Reading a nanobody interface, one variant at a time

The target is a Panacea domain-containing protein from Faecalibacterium, possibly a single domain of it. Its site combines helical surfaces with neighbouring loops.

Target sequence: MDSASGRLSAALLLLYYIQGNYAAIYDKPLFDAPCEAWVHGPVYRNVYNLFRDFKYNPIDDARFMPLKESALPLTPEAKEVVDRVLDTFGMYSGKVLESITHKEAPWLDARKGFLPDETSHAEISLDAMKEYFKKVDEKYNIRTEDGLRKYIKNMI

Starting nanobody: QVQLVESGGGSVQAGGSLRLSCAASGNTYSIAILGWFRQAPGKEREGVAALDRQTDKTYYADSVKGRFTVSLDNAKNTVYLQMNSLKPEDTALYYCAAARDPFLDDLFDPEEYDYWGQGTQVTVSA

Co-folded model of the target and the binder:
């Protein structure tokens, strides 16, 4: 069922690709959060929890007002990476994006030692993401929309 | 596959307590979300509580918040629903359910769950 695993999953996986692309290009993270290798792909647990808490714990809307008001605008460099990833990966469902991550070293290496459907909190390090996406950049030129589009088309 | 077996249902007076158990067997390491649902006669099945195994967070329908608690014993592969301050409107057939996909759009949508128990009856008299 496409919608059941699509919206939240797609959002989390797009965030993963944004971070990976940004780190490969600028040699530093866009945001500072641990990424985990779940059965269904790379996940930022704190973002997953935020989506769930917002939907199911709306009683304290005031908890979210300070976060909303303190959000900083993206730098031009960050915005460029975000827009490129959204424009090239954003039309794909969470299931398609999940399938692609299962073919990439960062997720595969973090899953070593686990059964294919075994729950895990194993971390995908920023260094693993950087190393992989730098190689993608060397082959496809992820700094351009055309190059990044070629990469995902080859991975589908 | 996963099998789910509920137990602990019964009759109780309003204000009383019951604890339901759901024993999971089979490929239990693949379960991402555990849910409790209930169905009163003539009504649609509704979500009551959910437990996320990846994060250990719990979620409750508004009608049961503060009265019901879901918990998991990983060693026994058993999820519990502690029901306190029971009301006649809590009378229903209670189901345990499990989903493999942690990215459910709606934790309380029965159609998003892969495996179901047979149900256990809870009856709360005035």
């Amino acid at each position: 069922m496409d919608s059941a695993s699509g919206r939240l999953s797609a959002a989390l996986l797009l965030l993963y690709y944004i971070q990976g692309n940004y780190a490969a290009i600028y040699d530093k993270p866009l945001f500072d959060a641990p990424c985990e290798a779940w059965v269904h792909g790379p996940v930022y647990r704190n973002v997953y929890n935020l989506f769930r808490d917002f939907k199911y714990n709306p009683i304290d809307d005031a908890r979210f007002m300070p976060l909303k008001e303190s959000a900083l605008p993206l730098t031009p460099e960050a915005k460029e990476v975000v827009d490129r990833v959204l424009d090239t990966f954003g039309m794909y469902s969470g299931k398609v994006l999940e399938s692609i991550t299962h073919k990439e070293a960062p997720w595969l290496d973090a899953r070593k030692g686990f059964l294919p459907d075994e729950t895990s909190h194993a971390e995908i390090s920023l260094d693993a993401m950087k190393e992989y996406f730098k190689k993608v950049d060397e082959k496809y030129n992820i700094r351009t929309e055309d190059g990044l589009r070629k990469y995902i088309k080859n991975m589908i | 596959q996963v099998q789910l077996v509920e137990s602990g249902g019964g009759s109780v007076q309003a204000g009383g307590s019951l604890r339901l158990s759901c024993a999971a067997s089979g490929n239990t390491y693949s379960i991402a979300i555990l849910g409790w649902f209930r169905q009163a006669p003539g009504k649609e099945r509704e979500g009551v509580a959910a437990l996320d195994r990846q994060t250990d967070k719990t979620y409750y329908a508004d009608s049961v918040k503060g009265r019901f608690t879901v918990s998991l014993d990983n060693a026994k592969n058993t999820v519990y629903l502690q029901m306190n301050s029971l009301k006649p409107e809590d009378t229903a057939l209670y189901y345990c359910a499990a989903a493999r996909d942690p990215f459910l759009d709606d934790l309380f949508d029965p159609e998003e769950y892969d495996y179901w128990g047979q149900g256990t009856q809870v009856t709360v008299s005035a």

Numbering runs sequentially along each chain, without an antibody scheme. The site spans target helix residues from A4 to L12 and R45 to Y56, with loops around W38, H40 and L115 to H121. All structures and binding outcomes here are computed, with no experiment behind them.

Each variant is made from and compared with the reference, the best design so far. Replaced residues are the binder's, and the partners they touch are the target's.

1. In CDR3, R100 hydrogen-bonds through its backbone to H40, and D106 hydrogen-bonds to Y56. Up, down or flat: how does R100K+D106N affect predicted binding? Result: Flat, so the reference stays. K100 keeps the backbone bond, which needs no particular side chain. N106 only grazes K55 and Y56, suggesting that the aspartate's bond is dispensable.

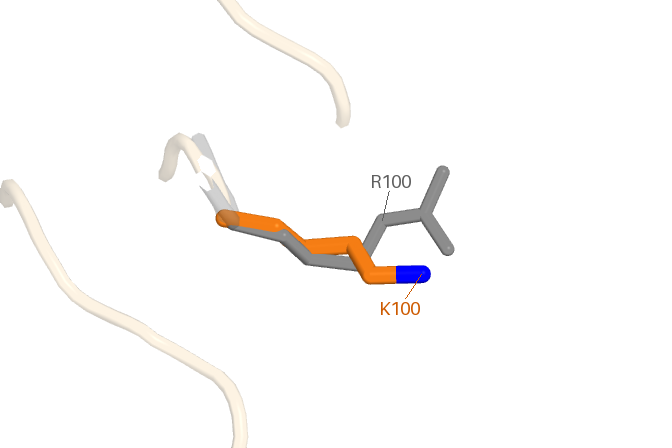
R100K, with no target residue near enough to draw; in close-ups the old side chain is gray, the new one orange and target residues blue. In every panel, a dashed line is a polar contact in that particular model; the description keeps to bonds found in a majority of the models.

2. K57 in CDR2 touches N49 and forms a salt bridge with D53, while D106 and F108 contact Y56. Does K57S+D106I+F108N tend to improve or spoil predicted binding? Result: It seems to do neither, and the reference stays. S57 and N108 hardly reach the target, but I106 lies against R52 and Y56. New hydrophobic contact may offset the losses, or the lost contacts may matter little.

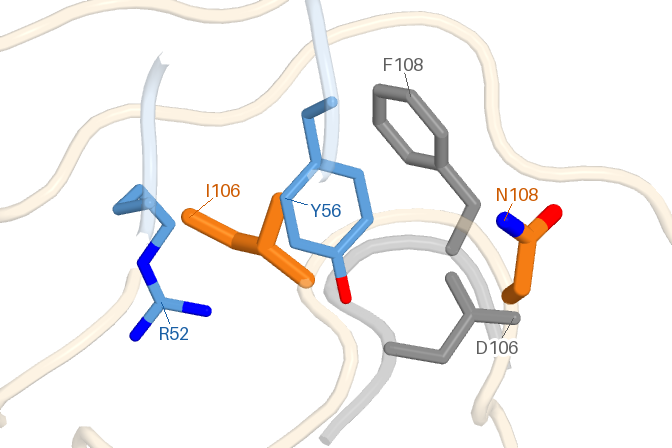
D106I+F108N beside target R52 and Y56, with the old binder laid onto the new pose.

3. T55 rests on W38 and Y48. D105 touches A4, pairs with R7 and bonds through its backbone to K55. Is it correct that T55W+D105N outperforms the reference in predicted binding? Result: No, it underperforms. W55 meets R45, N46 and N49 instead, and neutral N105 loses the salt bridge. Either the added bulk or the missing charge could be responsible.

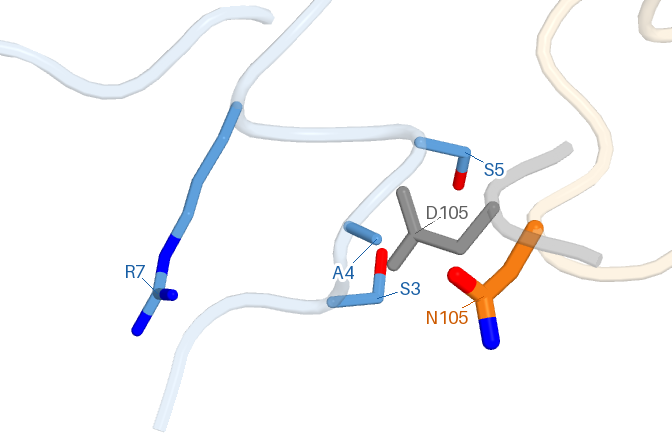
D105N near target S3, A4, S5 and R7.

4. F103 sits among L8, S9, L12, W38, H40, V43 and Y48, while T55 touches W38 and Y48, and D106 bonds to Y56. Would T55L+F103I+D106L be preferred for engaging the target? Result: No, the reference is predicted to bind better. I103 misses H40 and V43, L55 trades W38 for R45 and N49, and L106 makes little contact. Enlarging residue 55 again draws it off W38, a possible cost, though nothing isolates it.

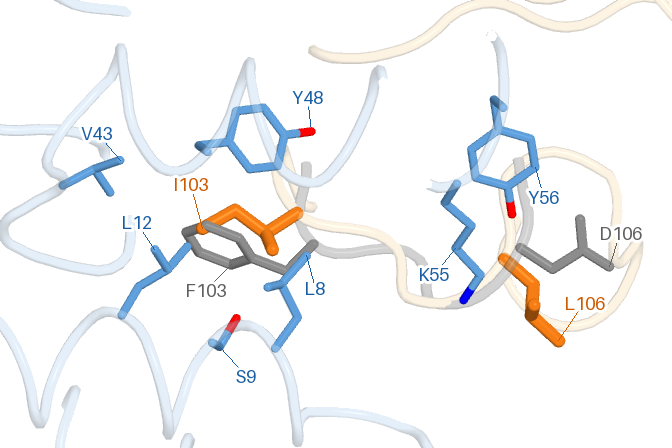
F103I+D106L with target L8, S9, L12, V43, Y48, K55 and Y56.

5. Y29 in CDR1 lies on L115, D117 and E118. L107 packs against R52 and Y56, bonding to the latter through its backbone. Does Y29H+L107G send predicted binding up, down or nowhere? Result: Sharply down. H29 keeps only E118, and G107 scarcely meets Y56. Glycine removes a hydrophobic side chain and loosens the loop, plausibly the larger harm.

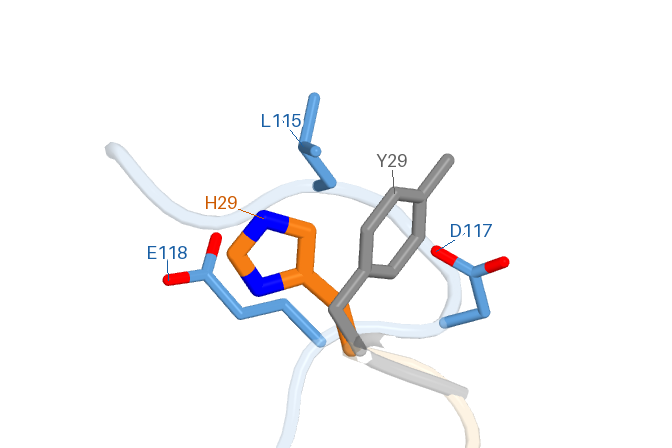
Y29H beside target L115, D117 and E118.

6. D101 brushes S5 and H40. P102 nestles against W38, H40 and Y48, with backbone bonds to Y48 and R52, and D105 pairs with R7. Does D101I+P102L+D105N improve or spoil predicted binding? Result: It spoils it badly, leaving no reliable pose. With no contacts to read, we can only suspect that losing a rigid proline and a small polar neighbour reshapes CDR3.

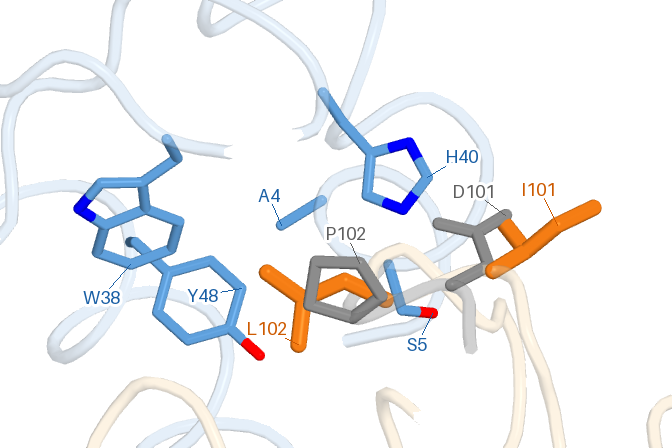
P102L+D101I near target A4, S5, W38, H40 and Y48.

7. Y59 leans on R52 and Y56, D101 grazes S5 and H40, and D106 bonds to Y56. Is Y59R+D101E+D106N expected to outperform the reference? Result: No, it falls far short, and the model cannot place it with confidence. D106N is tolerated in variant 1, so suspicion falls on the others: arginine brings positive charge near target R52, and glutamate lengthens residue 101.

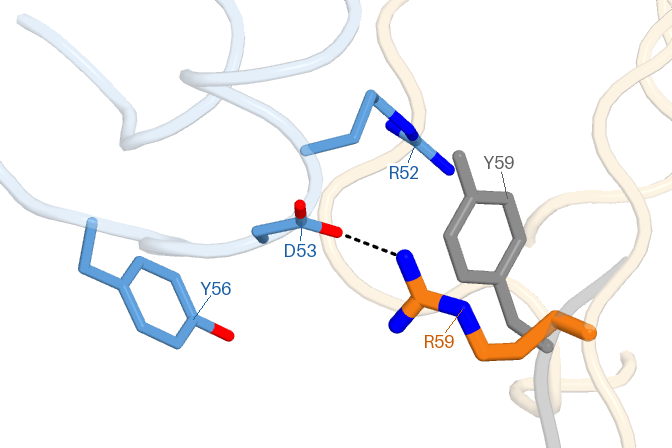
Y59R near target R52, D53 and Y56.

8. D101 has only glancing contact with S5 and H40, and F108 rests on Y56. Would D101W+F108G be preferred for engaging the target? Result: No, the reference is predicted to bind far better, and no dependable complex emerges. Variant 2 copes without F108, so perhaps position 101 lacks room for tryptophan, although glycine could also unsettle the loop.

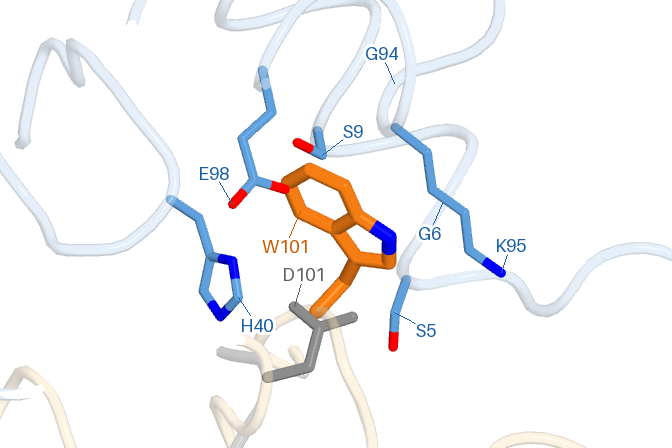
D101W near target S5, G6, S9, H40, G94, K95 and E98.

9. D52 packs against and hydrogen-bonds to Y48, D106 bonds to Y56, and L107 covers R52 and Y56. Up, down or flat for predicted binding with D52E+D106S+L107K? Result: Far down, with no trustworthy pose. Lysine would put a positive charge where leucine meets target R52, and glutamate may overreach Y48, but both explanations are conjecture.

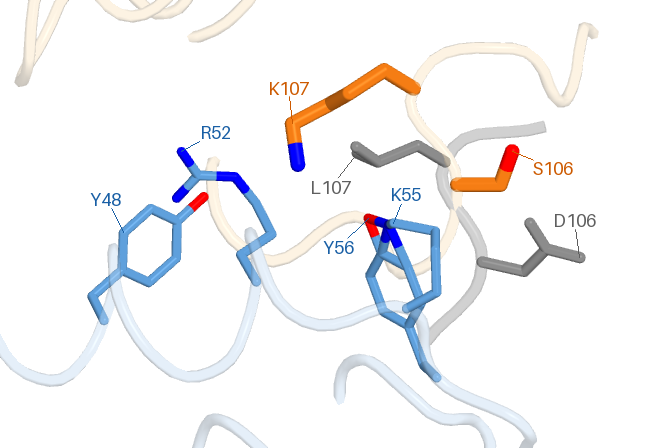
L107K+D106S near target Y48, R52, K55 and Y56.

10. Y29 covers L115, D117 and E118, T55 touches W38 and Y48, and E111 has no steady partner. Does Y29D+T55R+E111R help or harm predicted binding? Result: It harms it severely, and the docking becomes uncertain. Repulsion is a reasonable guess, since aspartate would face the target's acidic D117 and E118, and arginine at 55 would approach its R45 and R52.

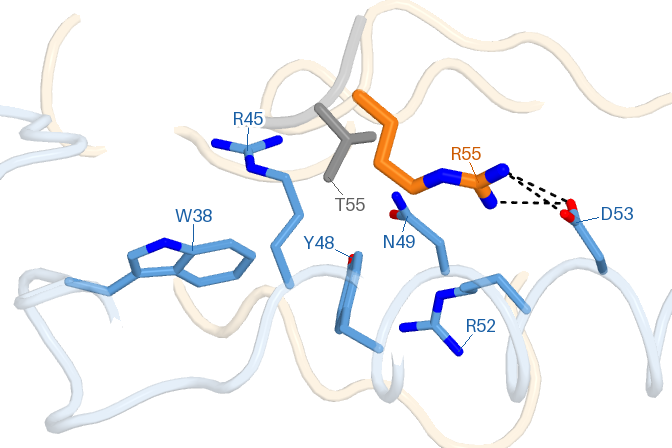
T55R near target W38, R45, Y48, N49, R52 and D53.

11. Y29 contacts L115, D117 and E118, while Q54 touches W38 and bonds through its backbone to R45. Is it correct that Y29H+Q54M outperforms the reference in predicted binding? Result: Yes, and it becomes the reference. M54 keeps those contacts and reaches T119 and H121, perhaps because a flexible, nonpolar chain fits between the loops. H29 retains its packing and hydrogen-bonds to D117. Its backbone also bonds to T119, as tyrosine's does in variants 1 to 3. Histidine is thus workable here, pointing further toward L107G in variant 5.

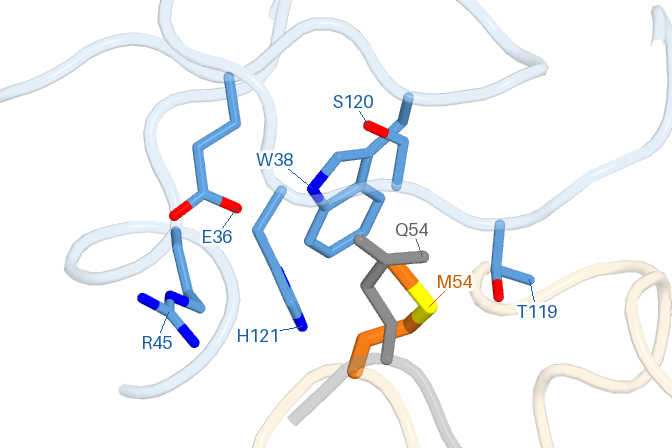
Q54M among target E36, W38, R45, T119, S120 and H121.

12. H29 lies along L115, D117, E118 and T119, F103 fills the pocket around L8, L12, W38 and Y48, and D106 bonds to Y56. Would H29K+F103Q+D106P be preferred? Result: No, the reference is predicted to bind much better. K29 gains a salt bridge with E118 but leaves L115 and D117. Q103 abandons the leucines and W38, and P106 has no steady contact. A polar amide probably suits this greasy pocket poorly, and proline may distort the loop.

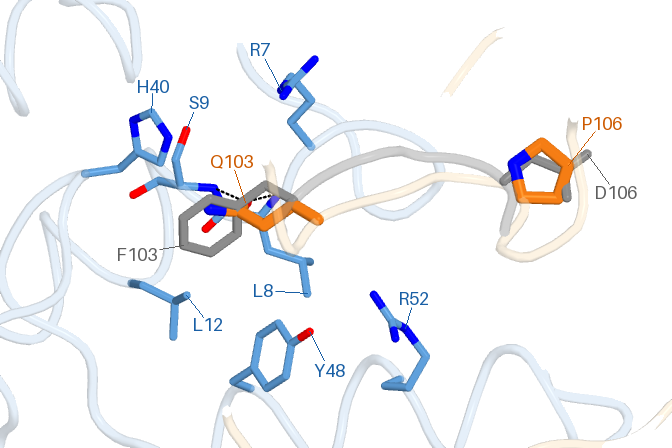
F103Q+D106P with target R7, L8, S9, L12, H40, Y48 and R52.

13. D52 engages Y48, while Y59 packs against R52 and Y56 and now hydrogen-bonds to D53. Which way does D52Q+Y59A move predicted binding? Result: Steeply down. Q52 bonds to Y48 and R52 but no longer packs on Y48, and A59 retains only Y56. Losing the aromatic ring, or the negative charge near target R52, may outweigh the added bond.

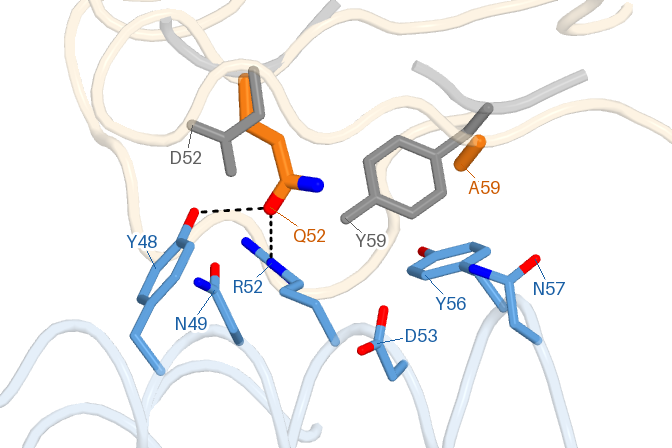
Y59A+D52Q near target Y48, N49, R52, D53, Y56 and N57.

14. H29 sits on the L115 to T119 loop and hydrogen-bonds to D117, while L104 offers a backbone bond to R52. Does H29Y+L104I tend to improve or spoil predicted binding? Result: It improves it, giving a new reference. The restored Y29 keeps the packing and T119 bonds but not the D117 bond, and I104 keeps the bond to R52. These contacts do not explain the gain; branched isoleucine might steady CDR3.

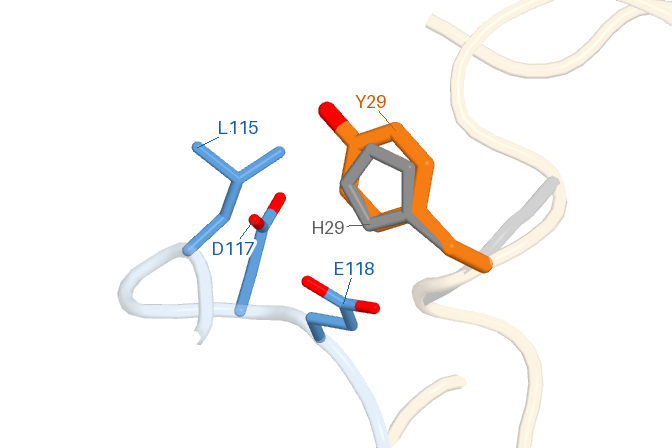
H29Y beside target L115, D117 and E118.

15. D101 skims H40, and F103 occupies its pocket and bonds through its backbone to S5. D105 touches A4 and now pairs with K55. Is D101N+F103V+D105W predicted to outperform the reference? Result: Yes, and all three replacements carry forward. N101 settles against H40, and V103 packs only on L8 and S9. W105 gives up the salt bridge but spreads across A4, F51 and K55, with a backbone bond to S5. Its broad ring may compensate for the smaller valine, though no replacement can be credited alone.

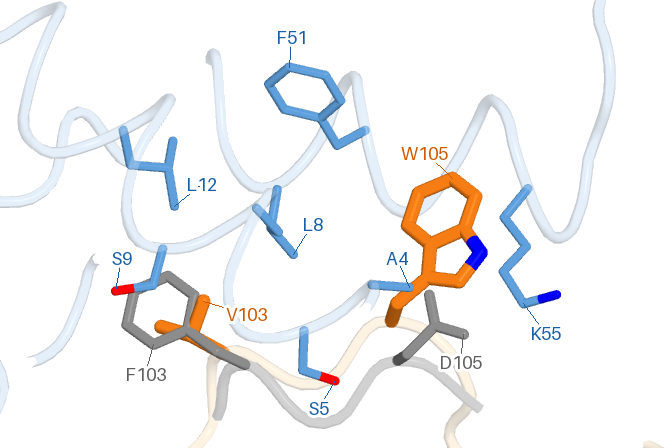
F103V+D105W with target A4, S5, L8, S9, L12, F51 and K55.

16. M54 contacts W38, R45, T119 and H121, K57 pairs with D53, and W105 covers A4, F51 and K55. Would M54Q+K57R+W105F be preferred? Result: No, the reference is predicted to bind better. Q54 adds hydrogen bonds to S120 and H121 but stops packing on H121. R57 keeps the salt bridge, and F105 keeps tryptophan's partners. The contacts leave the decline unexplained, though less buried nonpolar surface is one possibility.

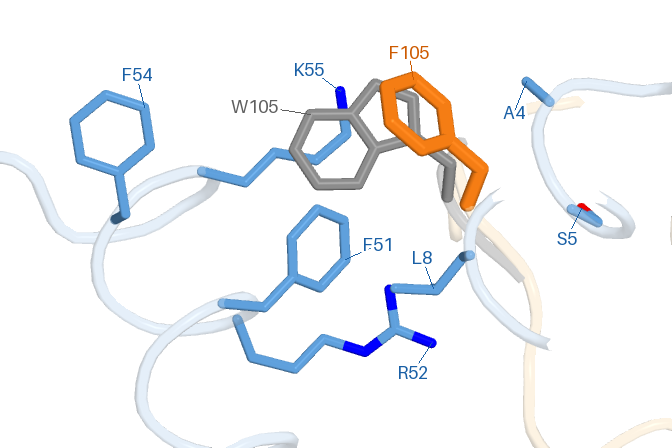
W105F with target A4, S5, L8, F51, R52, F54 and K55.

17. K57 pairs with D53, Y59 leans on R52 and Y56, and P102 touches W38 with backbone bonds to Y48 and R52. Up, down or flat for predicted binding with K57Q+Y59I+P102M? Result: Down. Q57 trades the salt bridge for N49 and R52, and I59 loses R52. M102 adds V39, H40 and T119 but drops the R52 bond, while binder D52 parts from Y48. The extra reach probably fails to repay this disturbance.

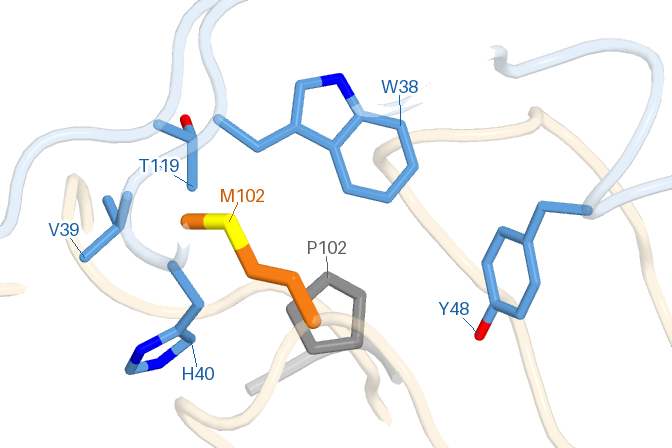
P102M among target W38, V39, H40, Y48 and T119.

18. Y59 rests on R52 and Y56, and N101 on H40. Does Y59K+N101S improve or spoil predicted binding? Result: It spoils it. K59 loses the packing and sits near the like charge of target K55, S101 hardly reaches H40, and binder D52 again leaves Y48. Every variant replacing Y59 falls behind, suggesting that its ring matters, though it is never changed alone.

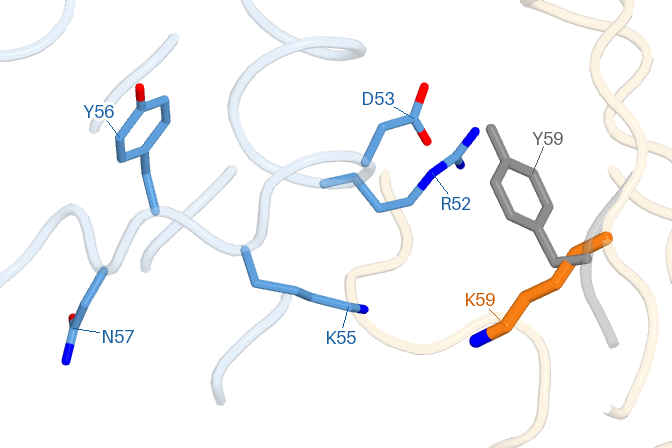
Y59K near target R52, D53, K55, Y56 and N57.

The best design is variant 15, carrying Q54M+D101N+F103V+L104I+D105W relative to the start. It is predicted to bind far better than the starting nanobody, with a confidently modelled interface.

Final sequence: QVQLVESGGGSVQAGGSLRLSCAASGNTYSIAILGWFRQAPGKEREGVAALDRMTDKTYYADSVKGRFTVSLDNAKNTVYLQMNSLKPEDTALYYCAAARNPVIWDLFDPEEYDYWGQGTQVTVSA

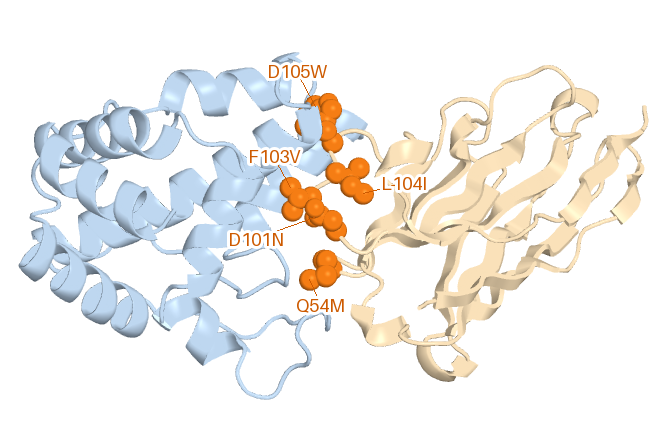
The whole final complex, with the target pale blue, the binder pale orange and side chains that differ from the start as orange spheres.

What does this target want? In CDR3, the predictions favor a small polar residue at 101 beside target H40, proline at 102 against W38, and isoleucine at 104. They favor a hydrophobe at 103 facing L8 and S9, with valine sufficient when tryptophan at 105 covers A4, F51 and K55. Binder L107 and Y59 supply nonpolar and aromatic surface for target R52 and Y56.

Elsewhere, they favor a ring at binder position 29 against the L115 to T119 loop, aspartate at 52 by target Y48 and R52, methionine at 54 between W38 and H121, and compact threonine at 55. Binder positions 57, 100, 106 and 108 appear more forgiving.

The predictions discourage larger residues at 55 and 101, a polar one at 103, stripping away Y59 or L107, and placing like charges together, especially positive ones near target R52 and K55. Since the replacements come in groups, these preferences remain inferences.